# Side-chain substitutions in a minibinder for a DUF4828 protein

The target is a DUF4828 domain-containing protein from Ligilactobacillus faecis.

Target sequence: MKQNGWLNNLSQTLFSHVIKLKKQKAIQVALPSIYIGTWRFTDELSKRKHSLEITPDLHILIDHRELAGQVQILTEKELVFLDGYGYQLRVDAVDGQPISVYDEADNRVYELEHT

Starting minibinder sequence: MRTIRIRGVPKGVSKREIRRIFRRFWLETGMYFSLSLEDGVLDVYYDEDPEDEEFYEKVLEELEEELRELFEEVEAEQ

A model of the two together, with the target as the first chain:
């Protein structure tokens, strides 16, 4: 079926744009790259601190351990990652800066601090 | 290697909720657990050699406790 049969419209948006945008030089799409980097977040209940790293290949590492999964949505406002356990991580960005991550597995939002 | 076996798992228990527990334990410990659930028998697997056996045993005790709490909660809904 053509509707939704092309997966989530995410691949339609990402892949067709990525392919064509490689030809437009001014398009070094910096906005998705705002998610590349390393942050820290704290579980205020346990007082444990964690690191979050997102690589240029969009792999996610928490505390230097790779979380298996894949990016499902990538926009200027959010990056949504589906992990191998079936739960989402959503990194929210404001003004080009990641500010929080929602972890569906524990239903909590963590504030991100850039490192 | 199998680390935990629980028999008599309620029919209403979903693998998704078990995996949610595993995912939370991964965040706190770095330990990746997997499962099989057939005919009311849950097997939990872990395929690495632990560096800190005391910590590992404590994690297993906590994991089994959380699994049992989930199962009791599901049974109470019946």
């Amino acid at each position: 079926m053509k509707q939704n049969g092309w997966l989530n419209n995410l691949s339609q948006t990402l892949f067709s744009h990525v392919i064509k945008l490689k030809k437009q030089k001014a398009i070094q799409v910096a906005l998705p790259s705002i998610y590349i980097g390393t942050w820290r977040f704290t579980d205020e209940l346990s007082k444990r601190k964690h690191s979050l790293e997102i690589t240029p290949d969009l792999h996610i590492l928490i505390d230097h351990r790779e979380l298996a999964g894949q990016v499902q949505i990538l926009t200027e406002k959010e990056l949504v990652f589906l992990d191998g356990y079936g739960y989402q991580l959503r990194v929210d960005a404001v003004d080009g800066q990641p500010i929080s991550v929602y972890d569906e597995a524990d239903n909590r939002v963590y504030e991100l601090e850039h490192t | 290697m199998r680390t935990i076996r629980i028999r008599g798992v309620p029919k209403g228990v979903s693998k998704r909720e078990i995996r949610r527990i595993f995912r939370r334990f991964w965040l706190e410990t770095g330990m990746y657990f997997s499962l099989s659930l057939e005919d009311g028998v849950l097997d939990v697997y872990y395929d690495e050699d632990p560096e800190d056996e005391e910590f590992y045993e404590k994690v297993l005790e906590e994991l089994e406790e959380e699994l049992r709490e989930l199962f009791e909660e599901v049974e109470a809904e019946q």

The structures and effects described here are a model's predictions, plausible but not checked by experiment.

1. What does R20E do? R20, on the binder's first helix, rests against target Y87 and A105 and hydrogen bonds to the backbone of E104 and A105. The variant ranks far lower than the parent sequence, and the model cannot place it reliably on the target. Glutamate cannot donate those hydrogen bonds, and its negative charge probably suits this acidic loop poorly.

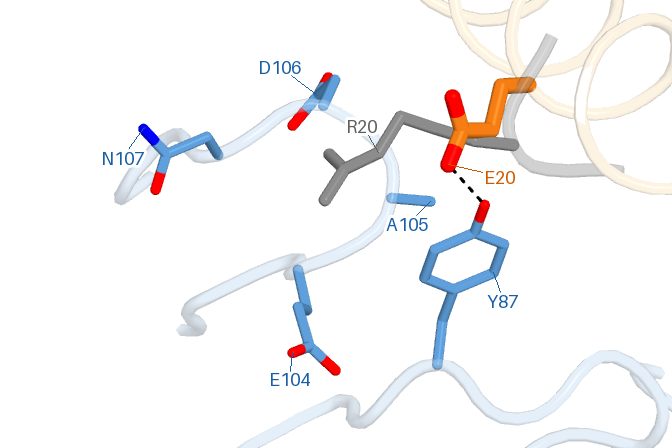
R20E near target Y87, E104, A105 and D106, with the old side chain in gray, the new one in orange and target residues in blue. Throughout, dashed lines are the polar contacts of just the one model drawn; the text goes by what most predictions agree on, which may be fewer bonds.

2. How does F33V fare? This binder loop phenylalanine only grazes target Y85. The ranking is essentially unchanged, so the parent sequence stays. V33 makes a backbone hydrogen bond to Y85, and binder R20 gains one to target Y87. The aromatic ring appears dispensable.

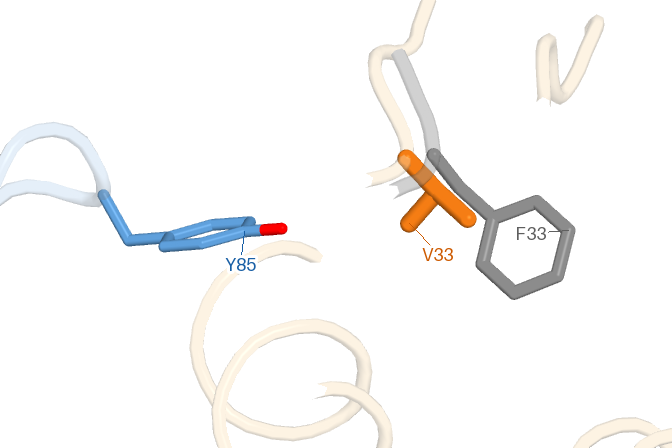
F33V beside target Y85.

3. What happens with R20W? Tryptophan replaces the arginine that lies against target Y87 and bonds to the backbone of E104 and A105. The calculation strongly disfavors it and finds no dependable binding arrangement. A large, rigid ring probably cannot reproduce arginine's reach and hydrogen bonding, even without adding a negative charge.

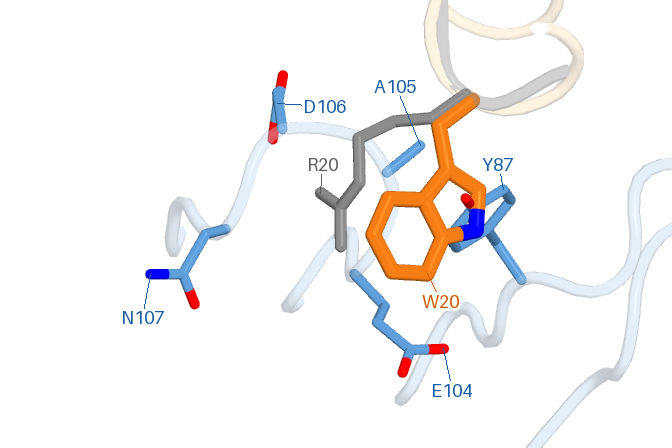
R20W, overlaid on the parent's pose, near target Y87, E104 and A105.

4. What is the effect of F33Y? It adds a hydroxyl to the binder ring that brushes target Y85. The substitution is predicted to impair binding severely, and the binder's position becomes uncertain. The contacts do not explain this. Since valine is tolerated, the hydroxyl may simply be hard to accommodate.

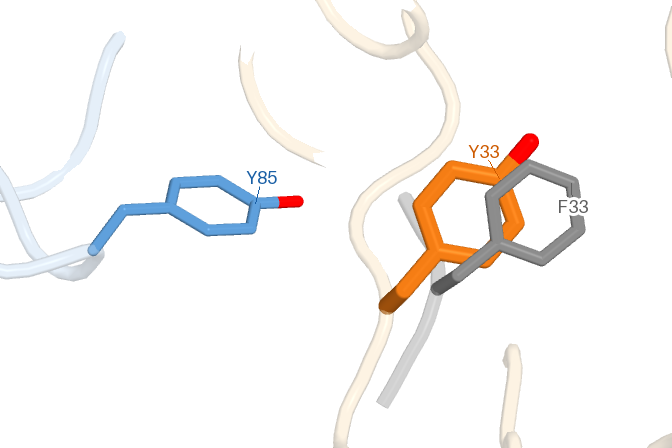
F33Y beside target Y85.

5. How does the model treat L27E? Binder L27, late in the first helix, nestles against target H50 and I62, while its backbone hydrogen bonds to R65. This variant ranks much lower, with no trustworthy docked structure. The likely cost is putting a charge, which prefers water, where a nonpolar side chain covered I62.

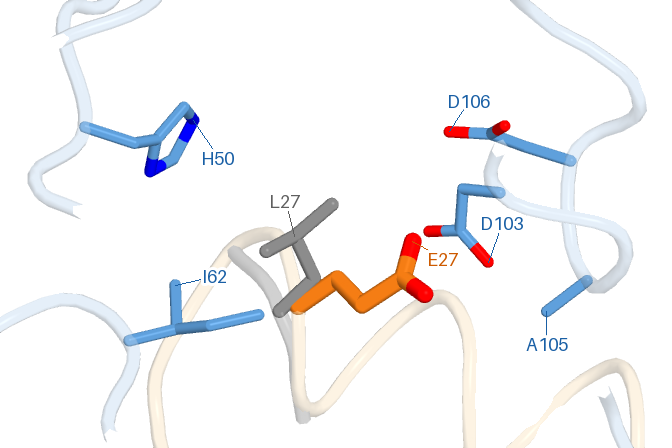
L27E, overlaid on the parent's pose, near target H50, I62 and D103.

6. Where does R19I rank? R19, in the same binder helix, has only glancing contact with target Y85 and Y87. It ranks far below the parent sequence, and the model fails to settle on a complex. Such light contacts hardly account for the drop, though isoleucine's branching near the backbone may suit the site less well than a long, flexible chain.

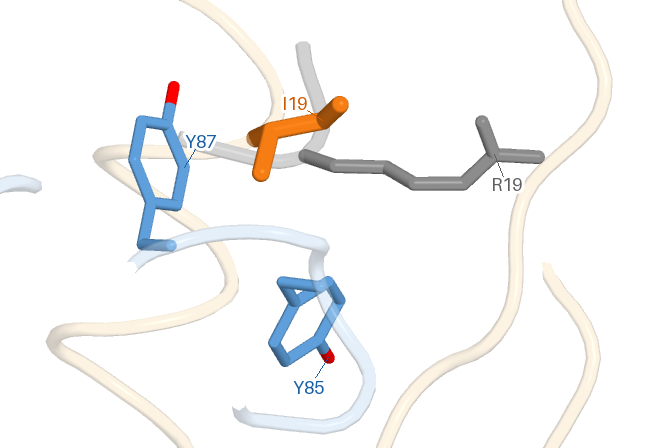
R19I near target Y85 and Y87.

7. What about R20L? Leucine offers a purely nonpolar side chain where the binder's arginine meets target Y87, E104 and A105. It is heavily disfavored by the calculation, and its placement is unreliable. Acidic, aromatic and aliphatic replacements have now all lost, which suggests that arginine's long, positive, hydrogen-bonding side chain is what fits here.

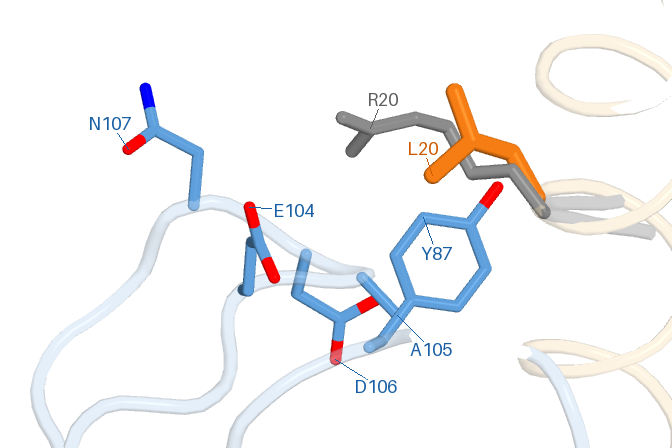
R20L near target Y87, E104 and A105.

8. What follows from R16Q? Binder R16 forms a salt bridge with target E104, hydrogen bonds to the backbone of G86, and meets Y87 through both packing and a backbone hydrogen bond. The variant ranks lower, though the fall is smaller than at position 20. Its docking is also uncertain. Glutamine can still donate hydrogen bonds, but it is shorter and neutral, so the salt bridge is a likely loss.

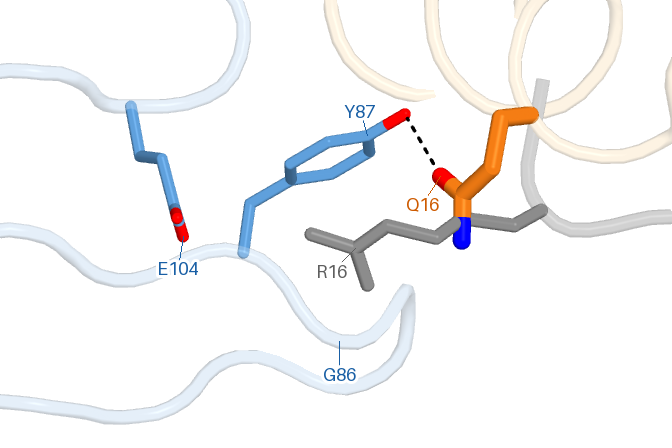
R16Q near target G86, Y87 and E104.

9. How does R23A compare with the parent sequence? Binder R23 lies against target L67, Y85 and A105 and forms salt bridges with D83 and D103. Predicted binding is greatly impaired, and no convincing complex emerges. A methyl group can neither fill that space nor balance the aspartates, and both losses probably matter.

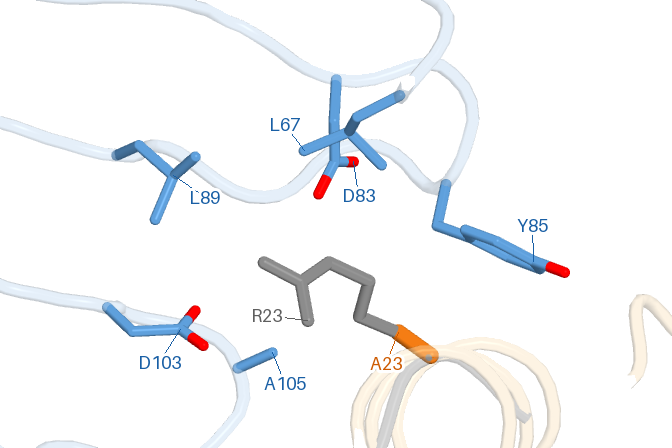
R23A, overlaid on the parent's pose, among target L67, D83, Y85, D103 and A105.

10. What does K15E change? It reverses the charge of a residue in the binder's first helix that has no consistent contact with the target. The variant ranks higher and becomes the parent sequence. E15 also stays clear of the target, while binder R20 loses its packing against target A105 and binder R24 loses its packing against D106. These contacts do not explain the gain. Glutamate might steady the arginine-rich helix by offsetting some of its positive charge.

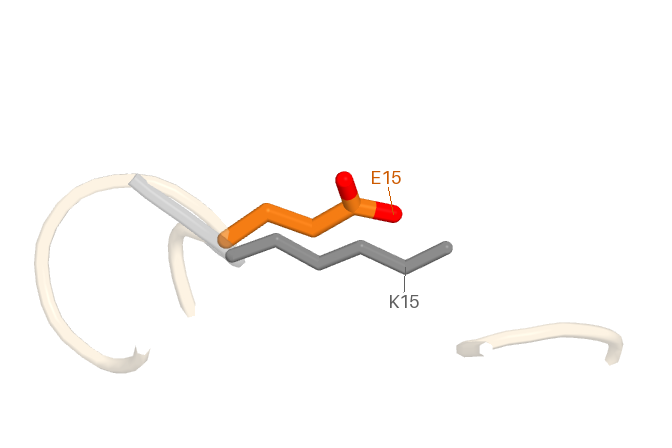
K15E, with no target residue close enough to show.

11. How is L27F received? In the new parent sequence, binder L27 leans on target H50 and keeps its backbone hydrogen bond to R65. The substitution is predicted to improve binding and is carried forward alongside E15. F27 retains those contacts and also reaches target F41 and I62. Its broad, flat ring seems to fill this largely nonpolar patch more completely.

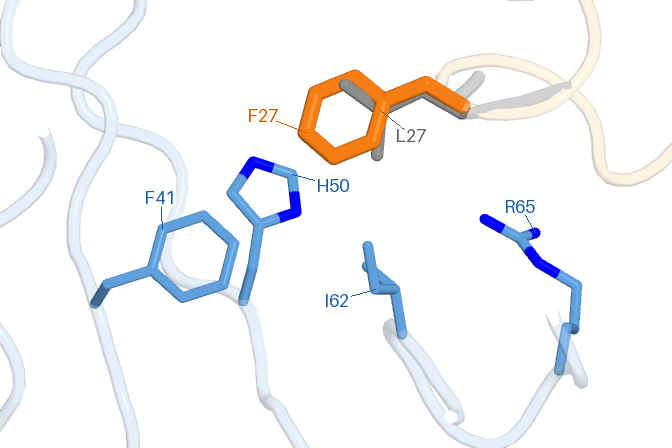
L27F among target F41, H50, I62 and R65.

12. What comes of F27I? Isoleucine replaces the binder ring that sits against target F41, H50 and I62. The calculation disfavors it by a wide margin, so F27 stays. I27 only skims target I62 and L67, and its neighbors rearrange. Binder W26 loses contact with target I62 and R65 and picks up D83, while binder R23 trades target L67 for Y87. Leucine is just as nonpolar, so shape probably matters: isoleucine branches early and may not extend into the patch.

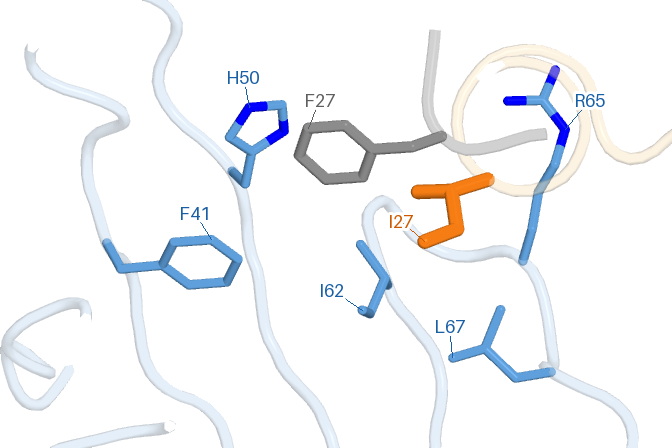
F27I near target F41, H50, I62, R65 and L67.

13. How does R23H perform? Histidine replaces the binder arginine that pairs with target D83 and D103 and lies along L67, Y85 and A105. The variant ranks far lower, without a well-defined position on the target. Histidine is shorter and usually neutral, so, like alanine, it probably cannot satisfy the aspartates.

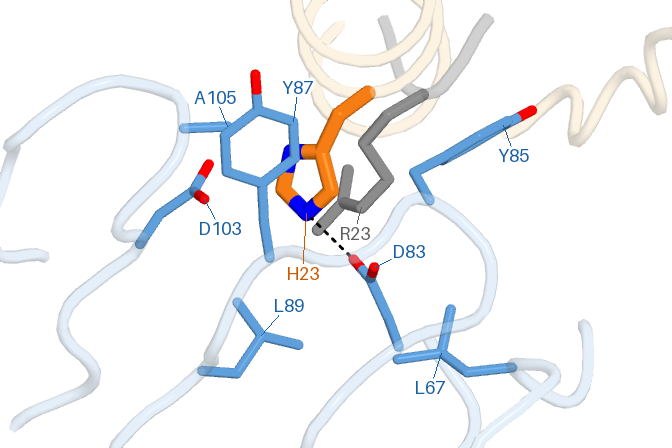
R23H among target L67, D83, Y85, D103 and A105.

14. What does the calculation make of T29Q? T29, at the end of the binder's first helix, makes only faint contact with target R65. Glutamine is strongly disfavored and leaves the docking unresolved. The interface offers no clear explanation, although threonine may help shape the end of the helix.

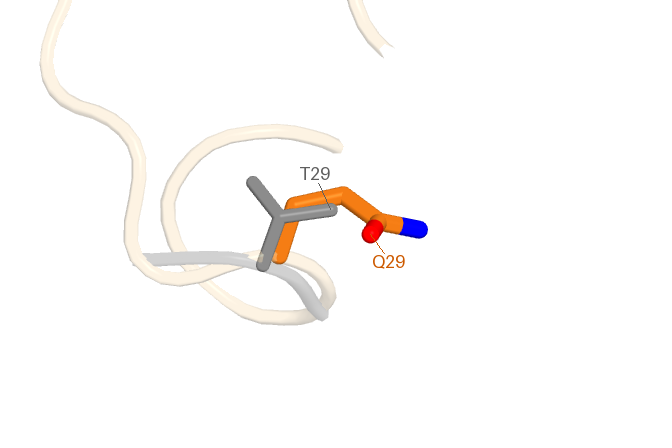
T29Q, overlaid on the parent's pose, with no target residue close enough to show.

15. What is the result of Y32H? Y32, in the binder loop after the first helix, rests against target Y85. The calculation favors this variant, which becomes the parent sequence. H32 preserves the packing and adds a hydrogen bond to Y85. A smaller ring with polar nitrogens plausibly suits a tyrosine, which offers both an aromatic surface and hydrogen-bonding groups.

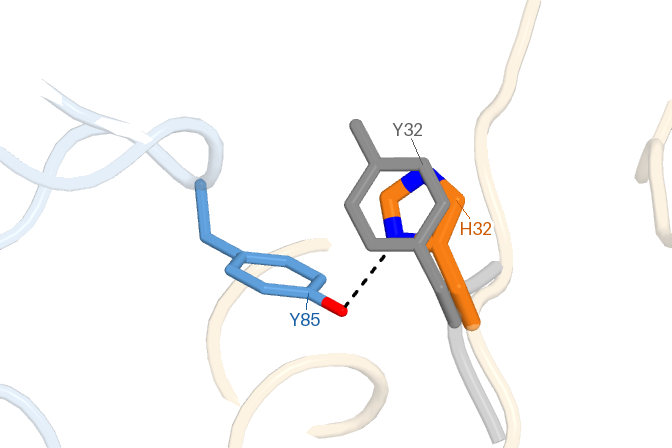
Y32H beside target Y85.

16. How does G30A turn out? Binder G30 lies just past the first helix, at the fringe of target R65. The variant ranks much lower, and the model cannot dock it with any certainty, so glycine stays. That marginal contact explains little. Glycine can adopt backbone angles that strain other residues, and the turn may depend on them.

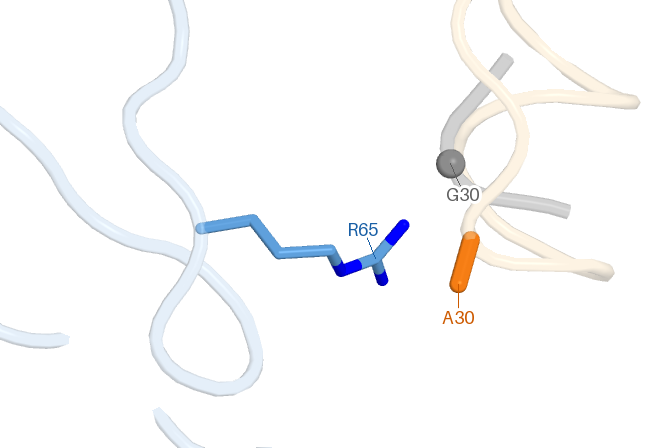
G30A near target R65.

The best design carries K15E, L27F and Y32H. It ranks far higher than the starting design, and the model is confident in its predicted interface.

Final minibinder sequence: MRTIRIRGVPKGVSEREIRRIFRRFWFETGMHFSLSLEDGVLDVYYDEDPEDEEFYEKVLEELEEELRELFEEVEAEQ

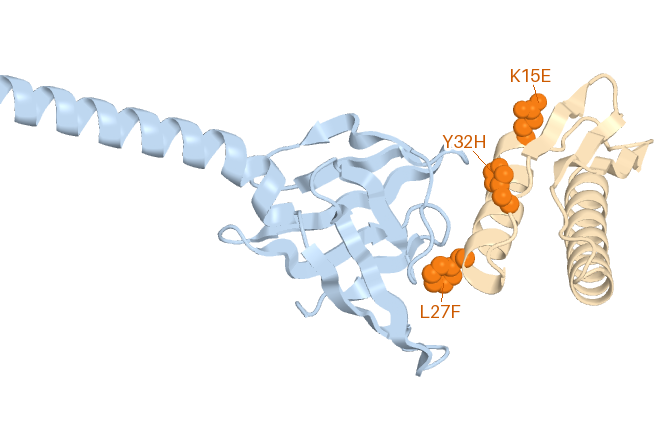
The final complex, with the target in pale blue, the binder in pale orange and the substituted side chains as orange spheres.

Against this target, the predictions favor a helix that presents arginines followed by aromatic rings. Binder R16 pairs with target E104, R20 bonds to the backbone of E104 and A105, and R23 bridges D83 and D103. Their long side chains also pack against the target, R16 and R20 on Y87 and R23 on L67 and Y85. Every replacement tried at these positions ranks lower.

At binder position 27, phenylalanine is the preferred partner for target H50 and I62, ahead of leucine, while glutamate and isoleucine are best avoided. Binder W26 covers target I62, R65, L67 and Y85, though no substitution tests it. Target Y85 is also met by binder R19, F22 and H32, with histidine's combination of ring and hydrogen bond favored over tyrosine at position 32.

Outside these main contacts, the calculation prefers glutamate to lysine at binder position 15 and accepts valine, but not tyrosine, at position 33. It also favors keeping binder R19, T29 and G30, which shows that a residue with little target contact is not necessarily free to change.